Scientist: The target is a late competence development ComFB family protein from Sporosarcina: MPVYNVMEEVVHNVLQQYENDLRLTCHCERCKDDIMAIALNEIKPRYIVNDKLNPVIRVEHVADRQSATNILSTVVKAARIVSASPRCENAKKE

The starting design is an 85-residue minibinder: SDKIDKIIKKLKKAKKKVKELIGDENLVELAEEAIKKLEGKDKIDDDKADDLSDQADDIDKAVNKGDEEEIAGLLMYLNNQIKNA

Predicted starting complex, target first:
Amino acid sequence: MPVYNVMEEVVHNVLQQYENDLRLTCHCERCKDDIMAIALNEIKPRYIVNDKLNPVIRVEHVADRQSATNILSTVVKAARIVSASPRCENAKKE
Amino acid sequence: SDKIDKIIKKLKKAKKKVKELIGDENLVELAEEAIKKLEGKDKIDDDKADDLSDQADDIDKAVNKGDEEEIAGLLMYLNNQIKNA
Repeated sequence: MPVYNVMEEVVHNVLQQYENDLRLTCHCERCKDDIMAIALNEIKPRYIVNDKLNPVIRVEHVADRQSATNILSTVVKAARIVSASPRCENAKKE
Repeated sequence: SDKIDKIIKKLKKAKKKVKELIGDENLVELAEEAIKKLEGKDKIDDDKADDLSDQADDIDKAVNKGDEEEIAGLLMYLNNQIKNA
């Protein structure tokens, strides 16, 4: 009986698709997980029941220009926060 | 085409404003990448060209507001749209 926030998949796909354009200071999984967490806390969740996934819902969140650019702007904000204060092993050195 | 050239003109104006008003080097690079991709295109479907022109207008509005993350999101989306055009 899983209740599922479809935005987790949407934001993950956006992060993967635009990773190079984000100009991240660190590409490690911890930094990307931190970006995901920050972005998801800023994005209105879309909960569905995982019975049969409805592809139309996923497409609407990604295909609509205004929704896609709003998500992307939110991911940019998250990337800036993580880049300013990274928590990964690479940031601890020097 | 005339539509591509007009979109390029809008993006060059936006790039100049970003450089002068904001000074963010990454945003300037995103704008330049979009311009270079368009300069390499011979043809774009008329409906797509109109959509890209509207995106350029949205970028100019975001630049006037100084919303750097909005500008970045709009430019990143535009670059992807040009690549797939």

Where do they meet?

Colleague: The site is mostly helical. The binder's helix 4 lies across target Y18, L22, T69, L72 and V76, while acidic binder residues pair with target R23, R65 and R80. All structures and binding effects here are computed predictions, not laboratory measurements.

Scientist: Binder Q55, in helix 3, rests against target R65. After Q55N, how well does the mutant bind?

Colleague: Probably less well, so Q55 stays. Asparagine still touches R65, but binder D51 loses its salt bridge there. The shorter side chain may support the arginine differently.

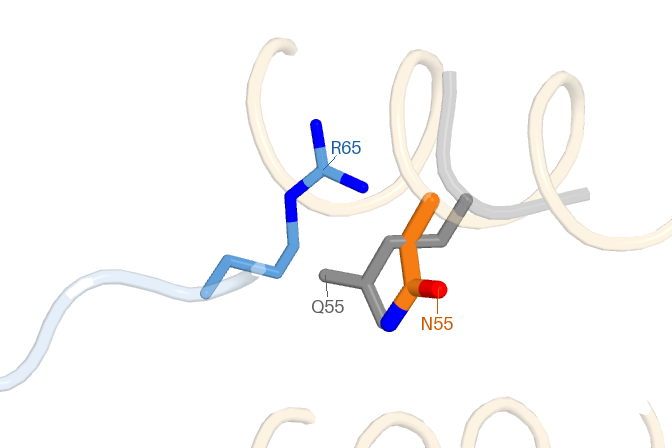
Q55N beside target R65, with the old side chain gray, the new one orange and target residues blue. Dashes in these pictures mark polar contacts in a single prediction; the text goes by what most predictions agree on, which may be fewer bonds.

Scientist: Binder G73, in helix 4, grazes target T69, L72, S73 and V76. Can G73M out-bind the running best?

Colleague: No, it is predicted to fall far short, with no reliable bound arrangement. Methionine probably needs more room than this spot offers.

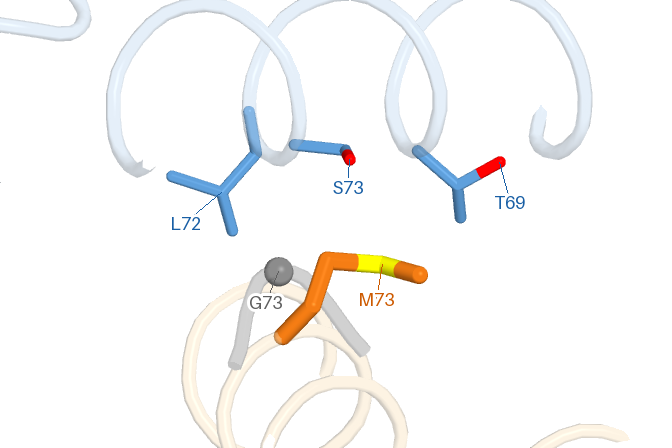
G73M with target T69, L72 and S73.

Scientist: Binder E70, on the same helix, only brushes target S73. Is E70M a gain or a loss for binding?

Colleague: A predicted gain, and it becomes the running best. Methionine packs against target N70 and S73, with a backbone hydrogen bond to S73. That packing seems to outweigh two losses: binder E69's backbone hydrogen bond to S73, and binder L30's contact with target D21.

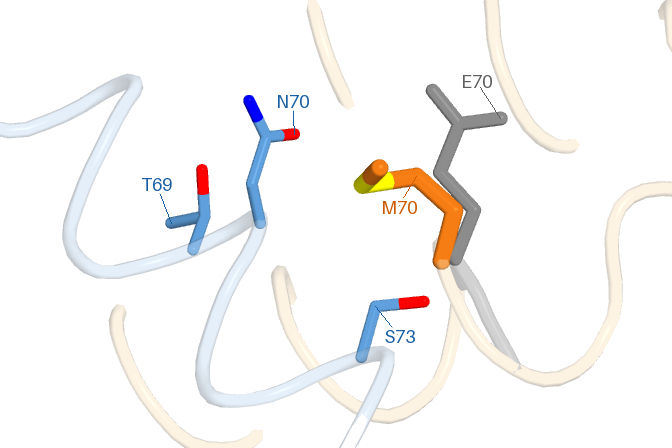
E70M with target T69, N70 and S73.

Scientist: Neighbouring binder E69 lies against target V76, K77 and R80, forming a salt bridge with R80. Should E69D go into affinity maturation?

Colleague: It's optional; predicted binding hardly changes, and E69 stays. Aspartate keeps the bridge and touches V76 and K77, which may suffice, although binder E33 and E68 lose their salt bridges.

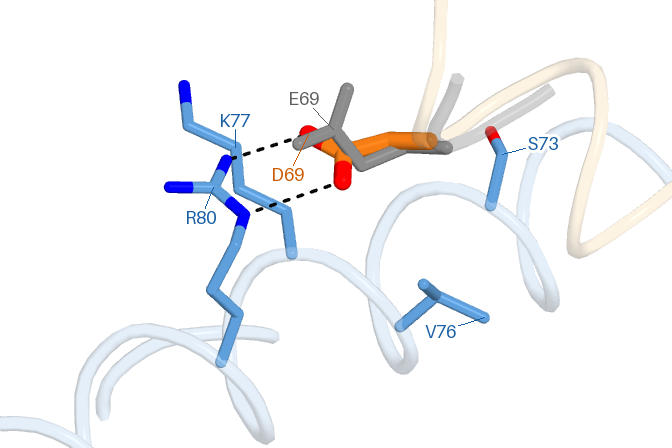
E69D with target S73, V76, K77 and R80.

Scientist: Binder E29, in helix 2, forms a salt bridge with target R23. Is E29Q an improvement over the running best?

Colleague: No, it's predicted to be on par. Neutral glutamine scarcely contacts R23, suggesting the bridge contributes little.

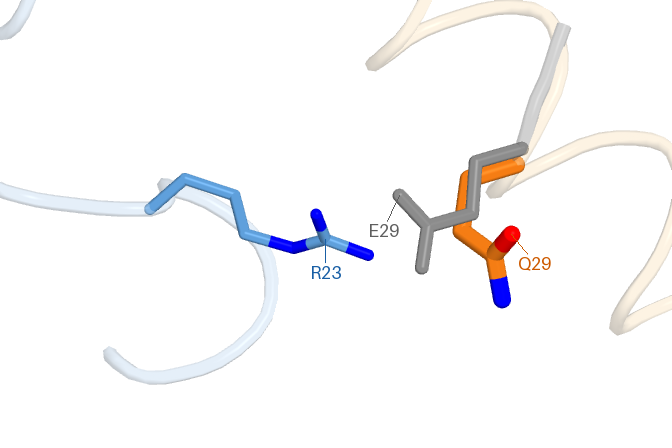
E29Q with target R23.

Scientist: And after E29V replaces that same bridging glutamate, how well does it bind?

Colleague: Probably about as well as before. Valine makes no lasting target contact, so even a polar side chain seems unnecessary here.

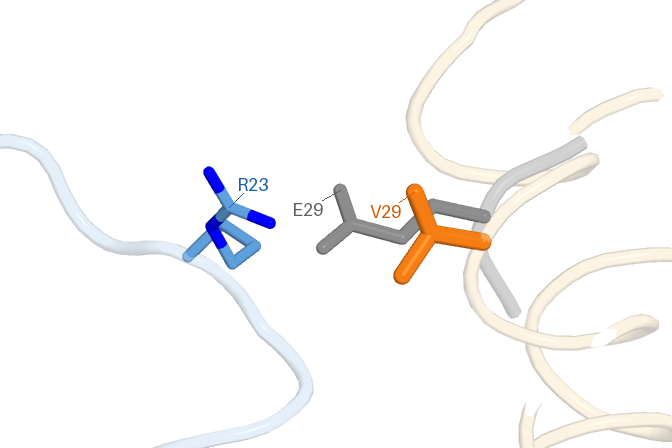
E29V with target R23.

Scientist: E29D keeps the charge facing target R23 but shortens its reach. Can it out-bind the running best?

Colleague: No, the prediction is a tie, so E29 stays. Aspartate pairs with R23 while binder E33 stops doing so. Exposed salt bridges often add little because water competes for the charges, which may apply here.

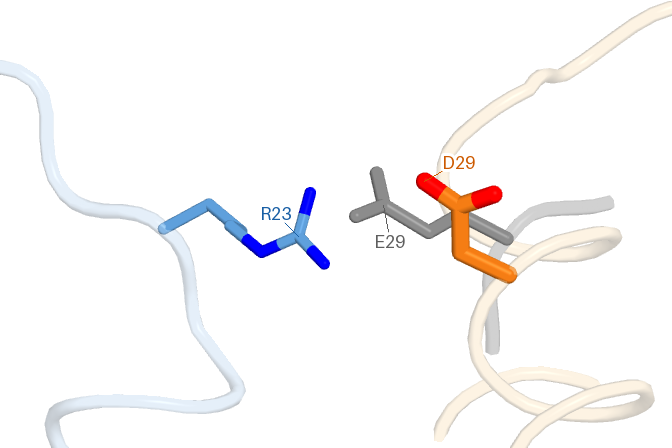
E29D with target R23.

Scientist: Binder A72, in helix 4, sits against target V76. Is A72F a gain or a loss?

Colleague: A large predicted loss. Phenylalanine reaches target L22 as well as V76, but binder M76 loses its contact with V76, and binder M70 loses its backbone hydrogen bond. The ring may wedge its neighbours away from the target.

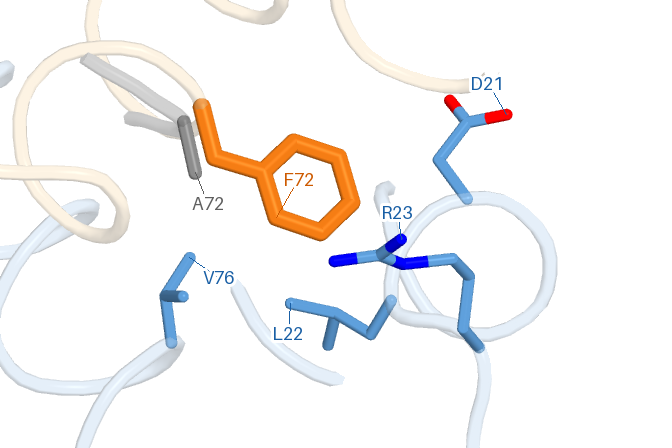
A72F with target D21, L22, R23 and V76.

Scientist: Binder E68, also in helix 4, makes a salt bridge with target R80. Should E68W go forward?

Colleague: No; it is expected to undermine binding severely. Tryptophan lies against R80, while binder E69 loses its bridge to R80 and its packing against target V76 and R80. The bulk plausibly disrupts that neighbour.

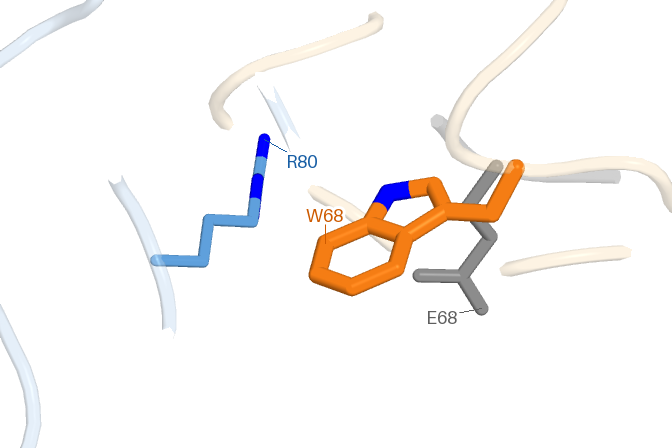
E68W with target R80.

Scientist: Binder G73 now lightly touches target L72, S73 and V76. Is G73N an improvement?

Colleague: No, it's a large predicted step backward, without a dependable placement on the target. Asparagine is probably too big as well, and burying its amide could add a cost.

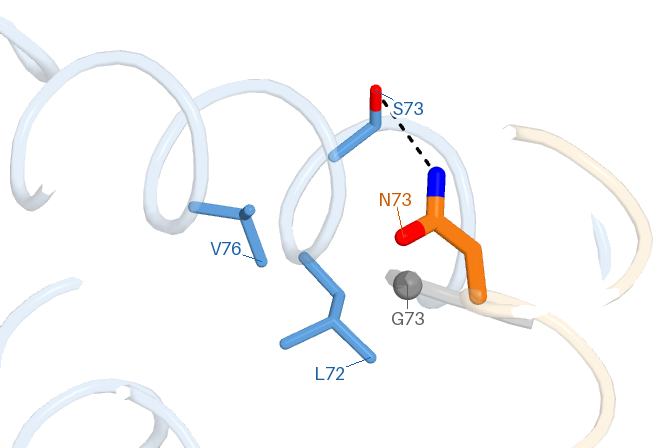
G73N with target L72, S73 and V76.

Scientist: Binder L30, in helix 2, just brushes target R23. How well does the L30M mutant bind?

Colleague: About as well as before, by prediction, so L30 stays. Methionine only grazes target D21. Binder E33 loses both its bridge to R23 and its unfavorable closeness to D21, changes that may cancel.

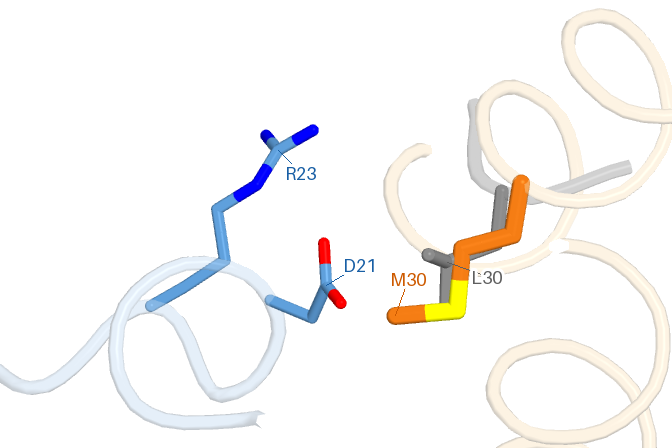
L30M with target D21 and R23.

Scientist: G73A adds a methyl group where the binder's glycine skims target L72, S73 and V76. Can it out-bind the running best?

Colleague: Yes, the prediction says it can, and G73A joins E70M in the running best. Alanine packs against L72 and S73, apparently filling a gap too small for methionine or asparagine. Elsewhere, binder N26 gains a hydrogen bond to target R23, while binder E33 loses its bridge and M70 its backbone hydrogen bond.

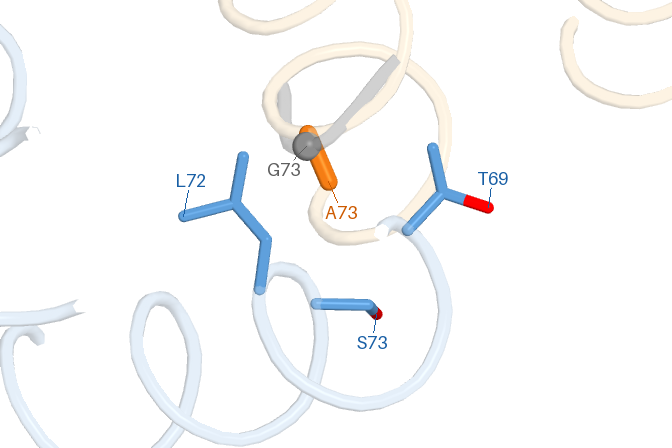
G73A with target T69, L72 and S73.

Scientist: In this new background, binder E68 still pairs with target R80. Is E68W a gain or a loss here?

Colleague: A predicted loss, though less severe than earlier. Tryptophan contacts target V76 and R80, but binder E69 no longer packs against R80. Again, crowding of the neighbour seems likely.

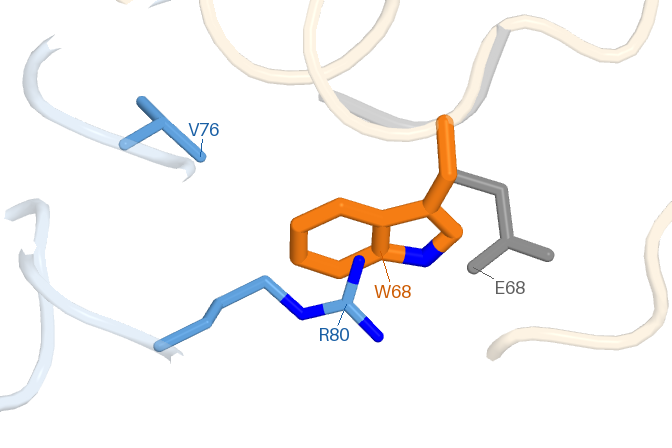
E68W with target V76 and R80.

Scientist: Binder L74, in helix 4, leans on target T69. Should L74Y go into affinity maturation?

Colleague: It's optional; modelled binding is about the same, and L74 stays. Tyrosine keeps the T69 contact and adds a hydrogen bond to target Q66, while binder N26 loses its own to target R23. There appears to be room for a ring, but no net reward.

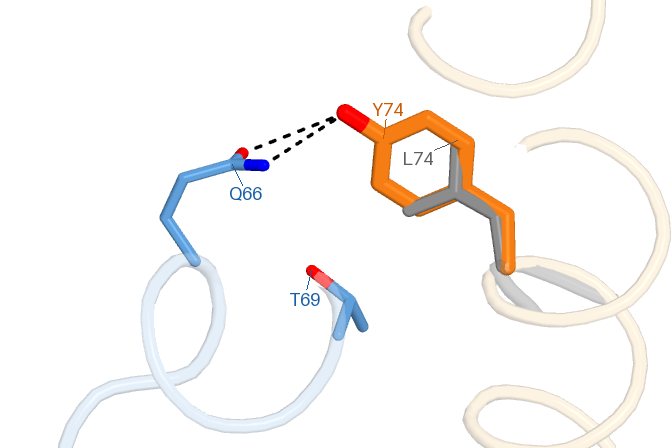
L74Y with target Q66 and T69.

Scientist: Binder A73 sits against target L72 and S73. Is A73Y an improvement over the running best?

Colleague: No, it's predicted to be far worse, and no convincing complex emerges. A ring in so tight a space would probably hold the helices apart.

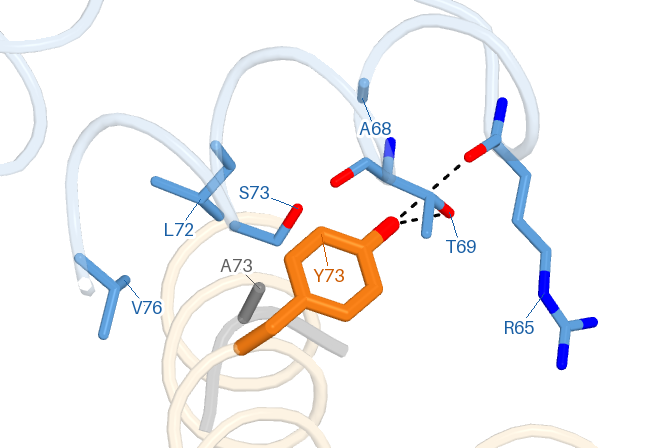
A73Y with target R65, A68, T69, L72, S73 and V76.

Scientist: E68K reverses the binder's charge in the salt bridge with target R80. How well does this mutant bind?

Colleague: Probably about as well as before, so E68 stays. Lysine hardly contacts R80, and binder M76 loses its contact with target V76. The contacts don't explain that tolerance, but it suggests tryptophan's problem is bulk more than the missing bridge.

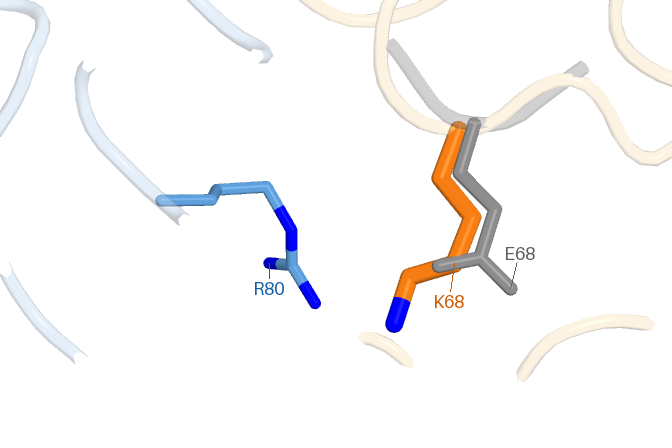
E68K with target R80.

Scientist: Binder N26, in helix 2, hydrogen-bonds to target R23. Can N26D out-bind the running best?

Colleague: No, they tie in the prediction, and N26 stays. Aspartate turns the hydrogen bond into a salt bridge, but as with binder position 29, charge pairing with R23 seems to matter little.

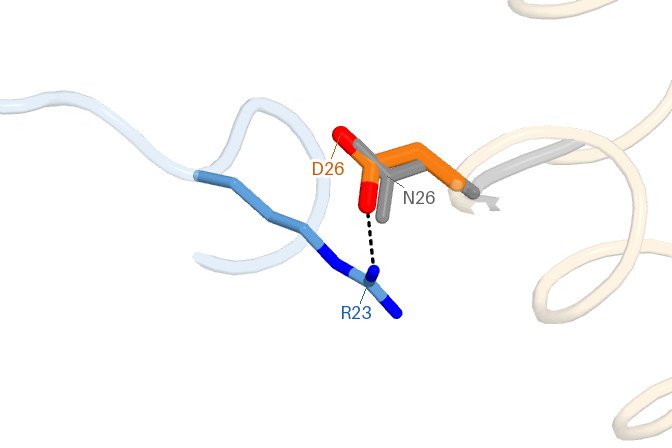
N26D with target R23.

Scientist: Which design is best overall?

Colleague: The one carrying the substitutions E70M and G73A. It has a confidently modelled interface and is predicted to bind better than the start: SDKIDKIIKKLKKAKKKVKELIGDENLVELAEEAIKKLEGKDKIDDDKADDLSDQADDIDKAVNKGDEEMIAALLMYLNNQIKNA

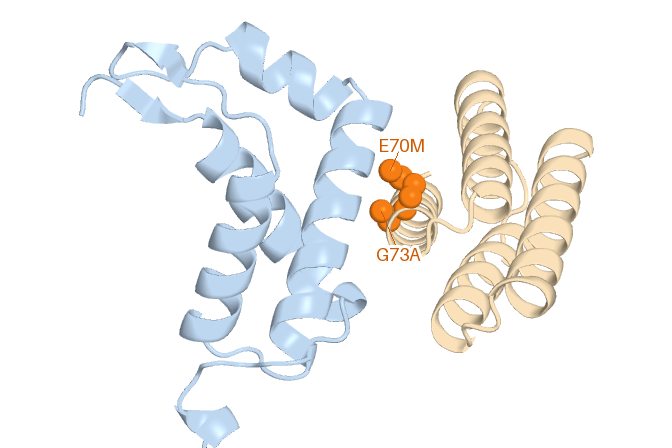
The final complex, with the target pale blue, the binder pale orange and the side chains from E70M and G73A as orange spheres.

Scientist: So what does this target want from a binder?

Colleague: The predictions favor a closely fitting helix 4. At binder position 70, methionine beats glutamate against target N70 and S73. At position 73, alanine beats glycine against target L72 and S73, while methionine, asparagine and tyrosine fare far worse. Binder M76, Y77 and N80 also carry much of the modelled interface, through nonpolar packing and N80's hydrogen bond to target Q17, though no substitution tests them.

Around that core, the predictions favor glutamine over asparagine at binder position 55, beside target R65. They accept either acidic residue at 69, facing target R80, and leucine or tyrosine at 74. The substitutions at binder positions 26, 29 and 30, near target R23, make little difference. The main thing to avoid is bulk at binder positions 68, 72 and 73: even where a large ring makes contacts of its own, it appears to cost its neighbours theirs.